The target was a DUF6455 domain-containing protein from Pseudooceanicola, possibly a single domain of it: MRTLGDTNTHVFLLKRMARATGADLSPMEEAAWSAAVTRCRSCACPGLCEAKLETAERTGDGMSEAPGFCENRDLLRSLRP

The starting binder was a 124-residue nanobody, numbered sequentially along its chain: QVQLVESGGGSVQAGGSLRLSCAASGSISSFKTMAWFRQAPGKGREGVAVINSGPTYADAVKGRFTISQDNAKNTLYLQMNSLKPEDTAMYYCAADEMIFGPRGEFKSFFYDYWGQGTQVTVSS

The two are predicted to dock like this:
């Protein structure tokens, strides 16, 4: 489990999840981005998130949607083209 | 892990030229987007030029500034010609592992890697 409060770790996880799910972050405004990072920082299972990302990245298959525990799953779905 | 260090700043008279460099401590091939931002006293940090597959410029610098990179030297450049007093600012090199479309590439809050800046001062 990654240490809570490490802002860089959560930003990297969020960006990795966006890439894995095909979400386009470009139109986000700063307040919405900050809120998304904050939701990711409050996540109880960052280690599980990282494990799922490692699998998706290794196989190249991606994800159709973020995992059910991800508080950003609705946001990421809304940012898919 | 990768550090960005800017150089080439200084003082110059209006109409002059400067060339900024941003040296990376490792390979820049992992970066999908590199950019120059600037911040004048009392103002927010604003995008100047971005390069991913090709260059994009802020309107205020189009035709005067050229962004380029040399992957063999792991260096990003900003050639600044026809400098104006309004170009006075601290210039920052930035990079990210993601590509951002036109709506996101000038948003500084998306960039995770930053240099410490180099001052450019343009006198009348």
């Amino acid at each position: 489990m990654r240490t809570l409060g490490d802002t860089n770790t959560h930003v990297f996880l969020l960006k990795r999840m966006a890439r894995a799910t095909g979400a386009d972050l470009s139109p986000m405004e700063e307040a919405a981005w900050s809120a998304a990072v904050t939701r990711c920082r409050s996540c109880a299972c960052p280690g599980l998130c990282e494990a799922k990302l490692e699998t998706a990245e290794r196989t190249g298959d991606g994800m159709s949607e973020a995992p059910g525990f991800c508080e950003n799953r609705d946001l990421l779905r809304s940012l898919r083209p | 892990q990768v550090q960005l260090v800017e150089s080439g700043g200084g003082s110059v008279q209006a109409g002059g030229s400067l060339r900024l460099s941003c040296a990376a401590s490792g390979s820049i091939s992992s970066f999908k987007t590199m950019a120059w931002f600037r911040q004048a006293p009392g103002k927010g940090r604003e995008g100047v030029a971005v390069i991913n597959s090709g260059p994009t410029y802020a309107d205020a610098v189009k035709g005067r500034f050229t962004i380029s990179q040399d992957n063999a030297k792991n260096t990003l450049y900003l050639q600044m010609n026809s400098l104006k007093p309004e170009d006075t600012a601290m210039y920052y090199c930035a990079a990210d592992e993601m590509i951002f479309g036109p709506r996101g590439e000038f948003k500084s809050f998306f960039y995770d890697y930053w240099g410490q800046g180099t001052q450019v001062t343009v006198s009348s």

The site combined helical target residues Phe12, Lys15, Glu30 and Trp33 with the loop from Leu25 to Glu29, all engaged by the binder's CDR3, where every substitution lay. All structures and binding outcomes here were computed, and none came from an experiment.

## Mutant 1: R103L and F109L

Binder Arg103 lay against target Pro27, and binder Phe109 against target Glu29, Glu30 and Trp33. With leucine at both, the predicted hold loosened sharply, and no reliable pose emerged. Leucine may have covered too little of the Trp33 patch, though either substitution could have been responsible.

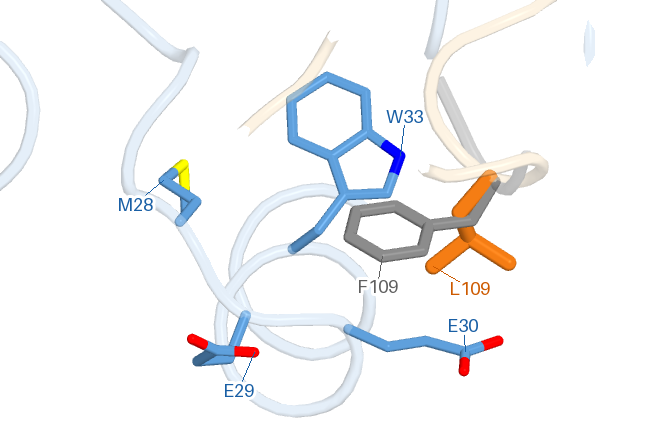
F109L laid onto the earlier pose beside target Met28, Glu29, Glu30 and Trp33, with the old side chain gray, the new one orange and the target blue. Throughout, dashed lines are the polar contacts of just the one model drawn; only those that persist from model to model count as bonds in the text.

## Mutant 2: G101Q and K107L

Binder Gly101 hydrogen-bonded through its backbone to target Ser26, while binder Lys107 bonded to the target backbone at Ser26 and Met28. Predicted binding fell steeply, leaving the placement uncertain. Leucine's side chain cannot donate hydrogen bonds, and glutamine may have crowded the close approach that glycine allowed.

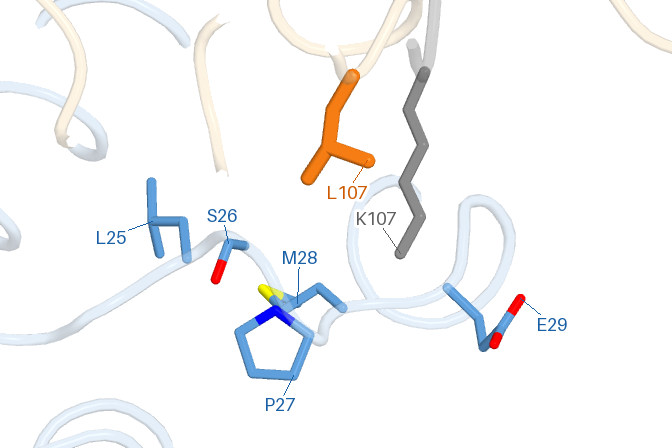
K107L beside target Leu25 through Glu29.

## Mutant 3: D96S and F109L

Binder Asp96 formed a salt bridge with target Lys15, and binder Phe109 rested on the target's Trp33 patch. The mutant badly underperformed the baseline in the prediction and could not be placed reliably. Losing a charge partner and an aromatic face together plausibly weakened two parts of the interface.

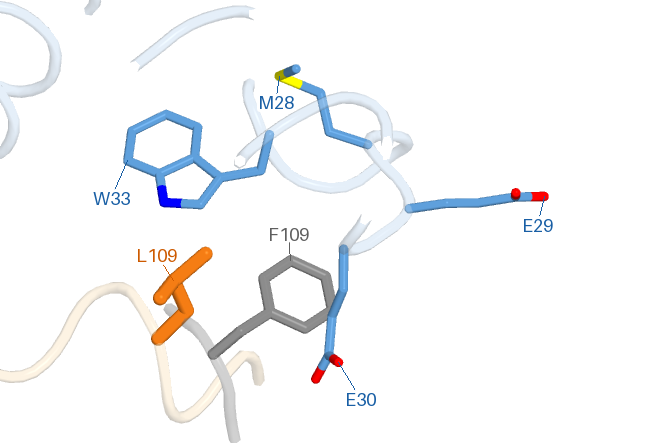
F109L beside target Met28, Glu29, Glu30 and Trp33.

## Mutant 4: F100H and R103F

Binder Phe100 only grazed target Ser26, while binder Arg103 leaned on target Pro27. These substitutions greatly destabilized the modelled complex, and its geometry was unresolved. Aromatic rings often stack well on proline, but any such benefit was not evident alongside the more polar histidine.

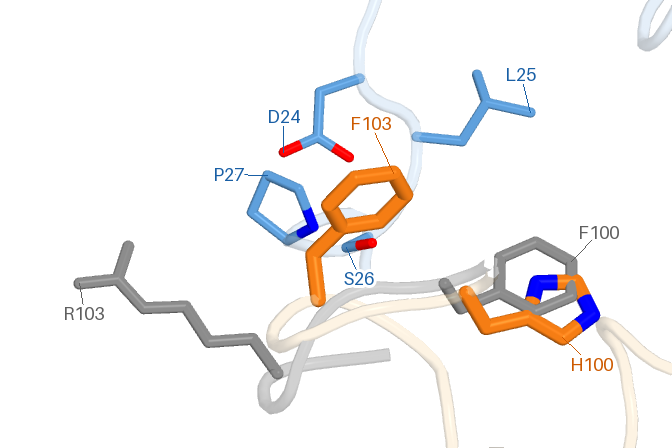
R103F and F100H laid onto the earlier pose near target Asp24 through Pro27.

## Mutant 5: R103P and Y113E

Binder Arg103 contacted target Pro27, and binder Tyr113 brushed target Phe12. The predicted grip became far weaker, with no dependable pose. Proline restricts the backbone and may have distorted CDR3, although the added negative charge could also have contributed.

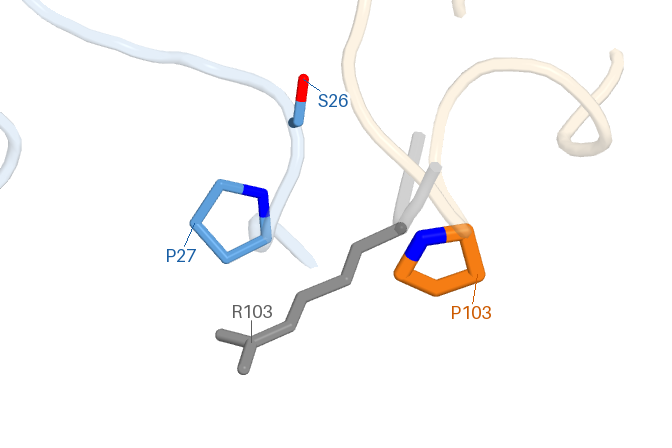
R103P laid onto the earlier pose near target Ser26 and Pro27.

## Mutant 6: R103K and F110W

Binder Arg103 sat on target Pro27; binder Phe110 lay against target Leu25, Ser26 and Trp33, with a backbone hydrogen bond to target Lys15. Computed binding dropped heavily, and the arrangement was uncertain. Keeping the positive charge at 103 did not protect this pair, and tryptophan may have been too bulky at 110.

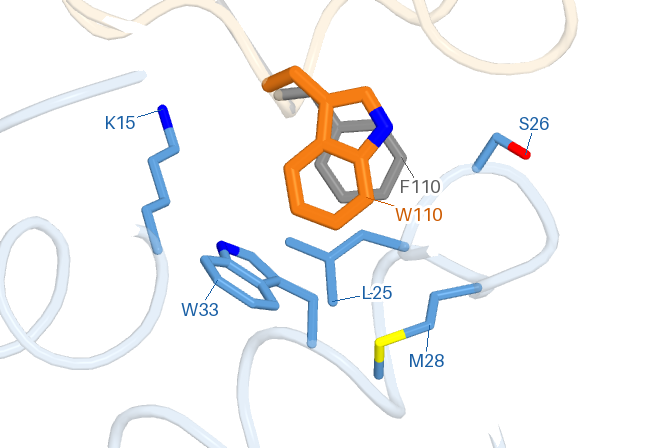
F110W among target Lys15, Leu25, Ser26, Met28 and Trp33.

## Mutant 7: G101T and F109Y

Binder Gly101 bonded to target Ser26, and binder Phe109 covered target Glu29, Glu30 and Trp33. The mutant was predicted to fall far short of the baseline, without a settled binding mode. Branched threonine may have strained the glycine's backbone shape, or tyrosine's hydroxyl may have fitted poorly.

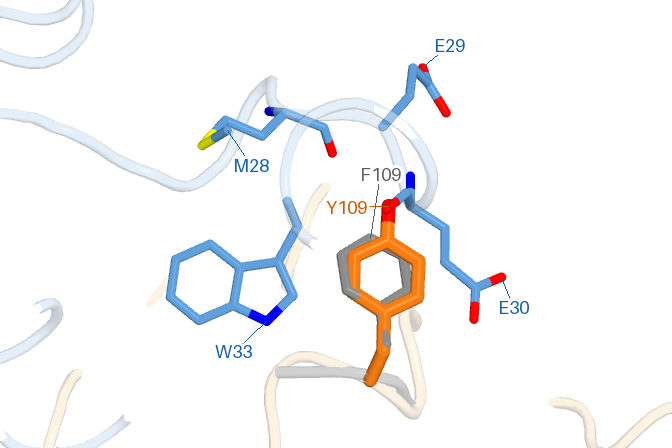
F109Y laid onto the earlier pose beside target Met28, Glu29, Glu30 and Trp33.

## Mutant 8: F110L and Y113I

Binder Phe110 touched target Leu25, Ser26 and Trp33 and bonded to Lys15, while binder Tyr113 skimmed target Phe12. The predicted stability of the complex was essentially unchanged. Leu110 kept the backbone bond and the Leu25 contact, and Ile113 made no lasting contact. Neither ring appeared essential, but the baseline was retained.

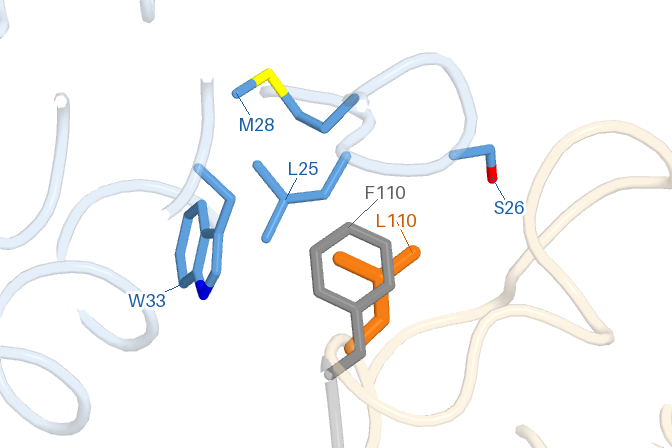
F110L beside target Leu25, Ser26, Met28 and Trp33.

## Mutant 9: F100L and D112K

Binder Phe100 grazed target Ser26; binder Asp112 lay against target Phe12 and paired with Lys15. The modelled hold slackened severely, and no pose was trustworthy. The charge reversal probably replaced attraction to target Lys15 with repulsion, though F100L was not tested separately.

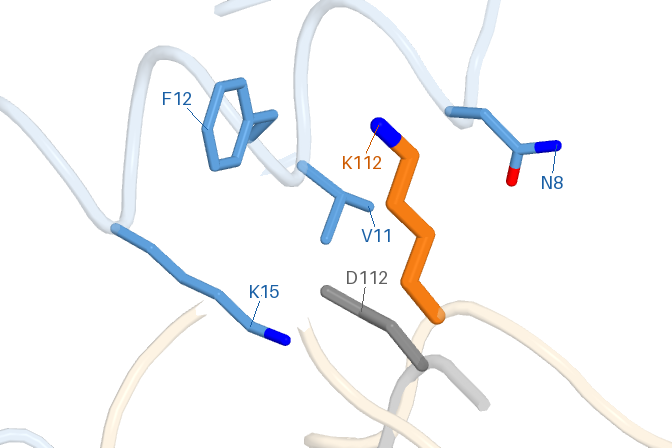
D112K near target Asn8, Val11, Phe12 and Lys15.

## Mutant 10: F109Y and F110Y

Binder Phe109 and Phe110 both contacted target Trp33, with Phe110 also reaching target Leu25. Predicted binding went far down, and the binder's position was unclear. Each substitution added only a hydroxyl, which can be costly if buried without a hydrogen-bond partner.

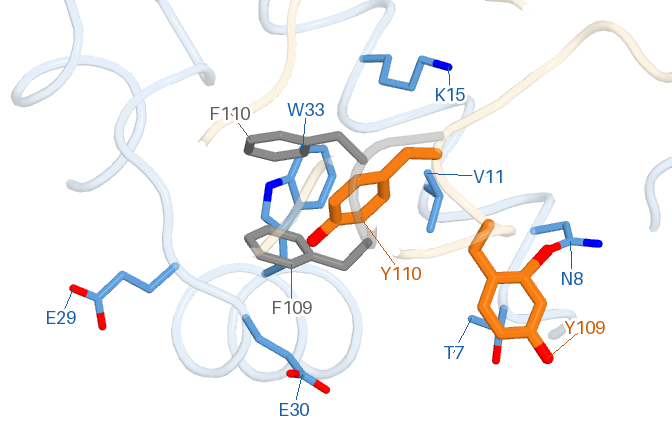
F110Y and F109Y with target Thr7, Asn8, Val11, Lys15, Glu29, Glu30 and Trp33.

## Mutant 11: K107Y and F110I

Binder Lys107 bonded to the target loop's backbone, and binder Phe110 nestled against target Leu25, Ser26 and Trp33. The mutant trailed the baseline widely in the prediction and lacked a credible pose. Tyrosine probably could not mimic lysine's flexible reach, and isoleucine, branching nearer the backbone, may not have fitted where leucine had.

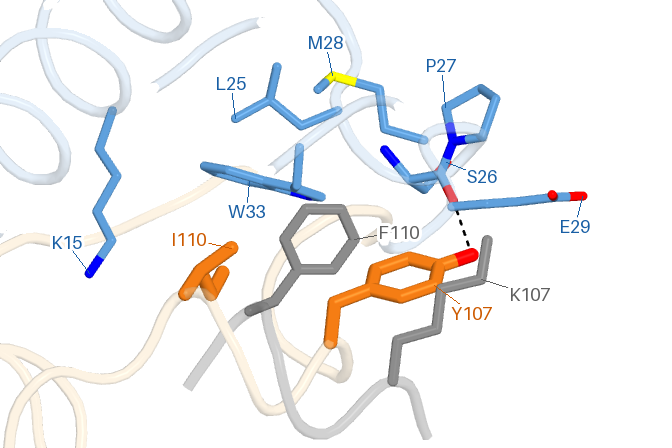
F110I and K107Y with target Lys15, Leu25 through Glu29, and Trp33.

## Mutant 12: D96Q and F109L

Binder Asp96 paired with target Lys15, and binder Phe109 lay on the target's Trp33 patch. The computed complex was strongly destabilized and poorly defined. Neutral glutamine cannot form a salt bridge, but both Asp96 mutants also carried F109L, so the cost of losing that bridge remained unknown.

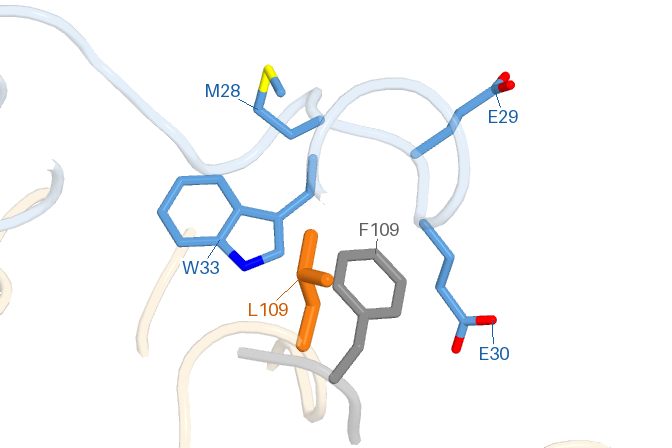
F109L against target Met28, Glu29, Glu30 and Trp33.

## Mutant 13: F110D and D112K

Binder Phe110 covered target Leu25 and Trp33, and binder Asp112 paired with target Lys15. The predicted hold weakened drastically, with no clear docking arrangement. A carboxylate on a hydrophobic patch and a lysine facing another lysine were both plausible penalties.

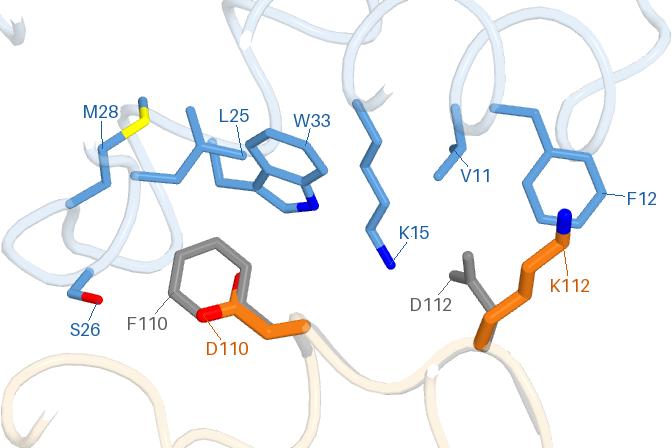
F110D and D112K laid onto the earlier pose with target Val11, Phe12, Lys15, Leu25, Ser26, Met28 and Trp33.

## Mutant 14: F100N and Y113F

Binder Phe100 and Tyr113 made only glancing contacts, with target Ser26 and Phe12 respectively. Computed binding declined sharply, and the pose was unreliable. Such light contacts did not explain the loss; Phe100 may have helped shape CDR3 itself.

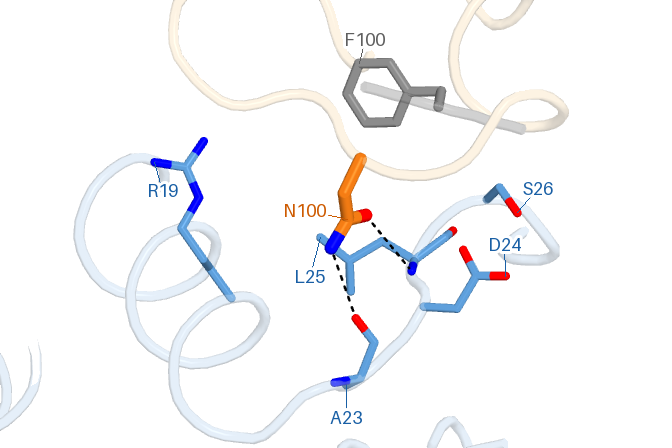
F100N near target Arg19 and Ala23 through Ser26.

## Mutant 15: I99W and F110L

Binder Ile99 had no persistent target contact, while binder Phe110 touched target Leu25, Ser26 and Trp33 and bonded to Lys15. The mutant outperformed the baseline in the prediction and replaced it, carrying both substitutions forward.

Trp99 just brushed target Asp24 and Ser26, and Leu110 kept the Lys15 bond and Leu25 contact. Nearby, binder Glu97 gained a salt bridge with target Arg19, and binder Met98 settled against target Ala18 and Arg19. Because F110L had appeared in a neutral pair, Trp99 may have helped by repositioning its neighbours, though it was never tested alone.

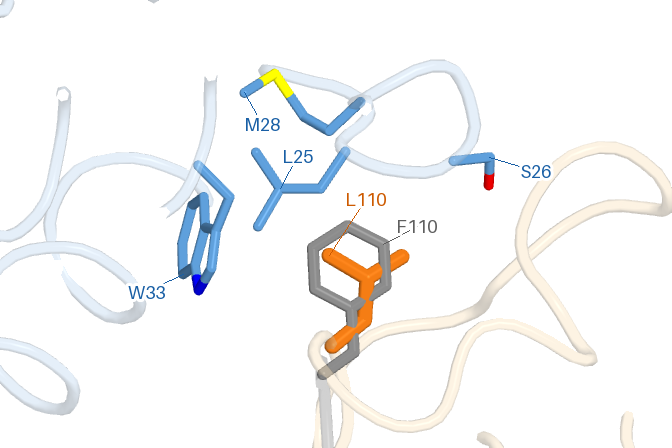
F110L with target Leu25, Ser26, Met28 and Trp33.

## Mutant 16: F109W and Y113R

In the new baseline, binder Phe109 lay against target Met28, Glu29, Glu30 and Trp33, and binder Tyr113 against target Phe12. The pair stabilized the modelled complex, and this mutant became the baseline.

Trp109 still covered target Glu29, Glu30 and Trp33, and added hydrogen bonds to the Met28 backbone and, through its own backbone, to Trp33. Arg113 had no stable contact. Binder Lys107 traded its bond to the target backbone at Met28 for one at Pro27 and gained a salt bridge with Glu29, while binder Leu110 reached target Ser26. Tryptophan's broad ring and NH donor offered a likely explanation, but Arg113's share could not be separated.

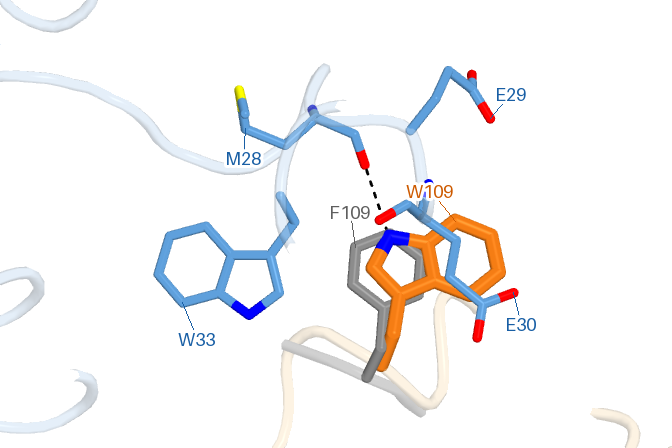
F109W beside target Met28, Glu29, Glu30 and Trp33.

## Mutant 17: L110S and Y111K

Binder Leu110 now touched target Ser26 and Trp33 and bonded to Lys15, which binder Tyr111 grazed. The predicted grip loosened greatly, leaving no convincing pose. Serine probably left the hydrophobic patch underfilled, and the new lysine may have repelled target Lys15.

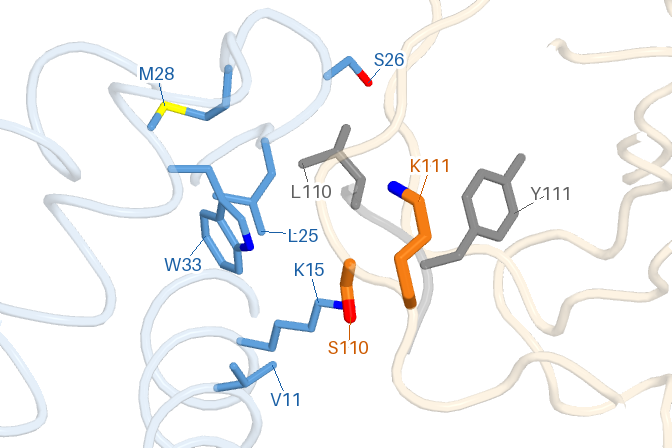
L110S and Y111K laid onto the earlier pose with target Val11, Lys15, Leu25, Ser26, Met28 and Trp33.

## Mutant 18: G104F and D112L

Binder Gly104 skimmed target Ser26; binder Asp112 lay against target Phe12 and Lys15, forming a salt bridge with the latter. Predicted binding plunged, and the placement was doubtful. Leucine could not preserve the bridge, and phenylalanine may have been too large for the glycine's position.

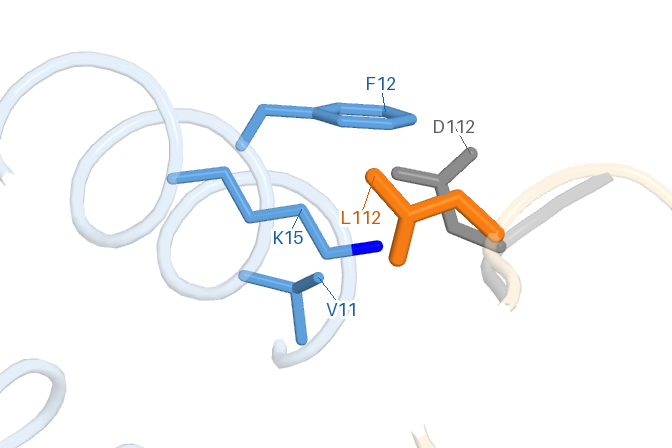
D112L laid onto the earlier pose near target Val11, Phe12 and Lys15.

## Mutant 19: F100I and R103Q

Binder Phe100 lightly touched target Lys15 and Ser26, and binder Arg103 rested on target Ser26 and Pro27. The mutant was predicted to perform far below the baseline. Ile100 still grazed Ser26 and Gln103 kept both contacts, although binder Leu110 lost target Trp33. These small changes did not readily explain so large a drop.

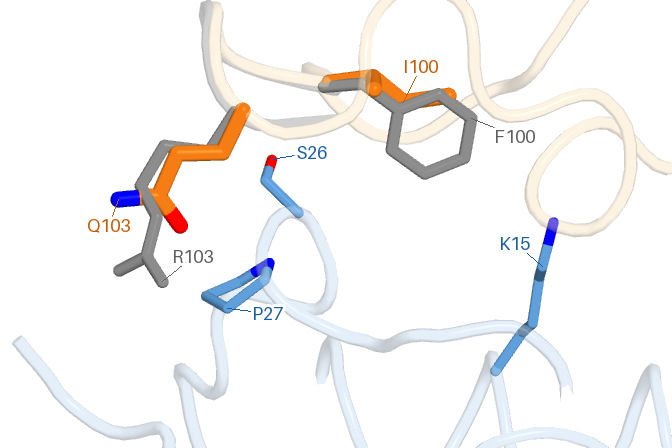
R103Q and F100I near target Lys15, Ser26 and Pro27.

## The final design and the site's preferences

Mutant 16 was the best overall, carrying I99W, F109W, F110L and Y113R. It had a confidently modelled interface and was predicted to bind far better than the starting nanobody.

Its sequence was: QVQLVESGGGSVQAGGSLRLSCAASGSISSFKTMAWFRQAPGKGREGVAVINSGPTYADAVKGRFTISQDNAKNTLYLQMNSLKPEDTAMYYCAADEMWFGPRGEFKSWLYDRWGQGTQVTVSS

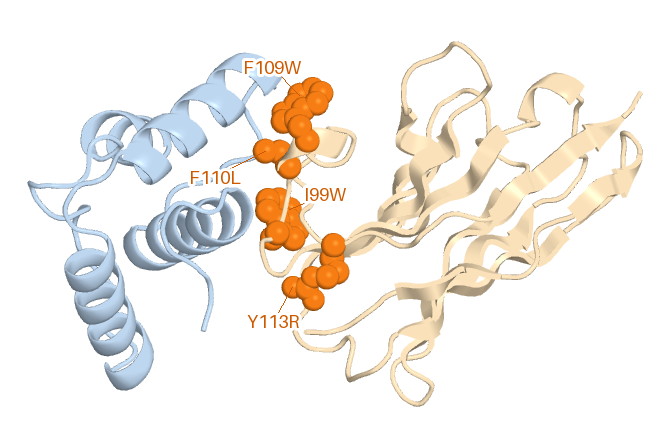
The whole final complex, with the target pale blue, the binder pale orange and side chains differing from the start as orange spheres.

The predictions favored acidic binder residues facing the target's basic helix: Asp96 and Asp112 for Lys15, and Glu97 for Arg19, with binder Met98 against target Lys15 and Leu25. Along the target's Ser26 to Glu29 loop, they favored keeping binder Gly101 for its backbone bond, Arg103 for packing, and Lys107 for hydrogen bonds and charge pairing. Around target Trp33, they favored tryptophan at binder position 109 and a hydrophobic leucine or phenylalanine at 110. Trp99 and Arg113 belonged to improved pairs despite little or no direct contact.

The predictions disfavored removing the charge at binder position 112, leucine or tyrosine at 109, and polar, larger or β-branched residues at 110. Every mutant that replaced binder Phe100, Gly101, Arg103 or Lys107 also fared far worse. Since all substitutions came in pairs, these cautions applied most firmly to the combinations tested.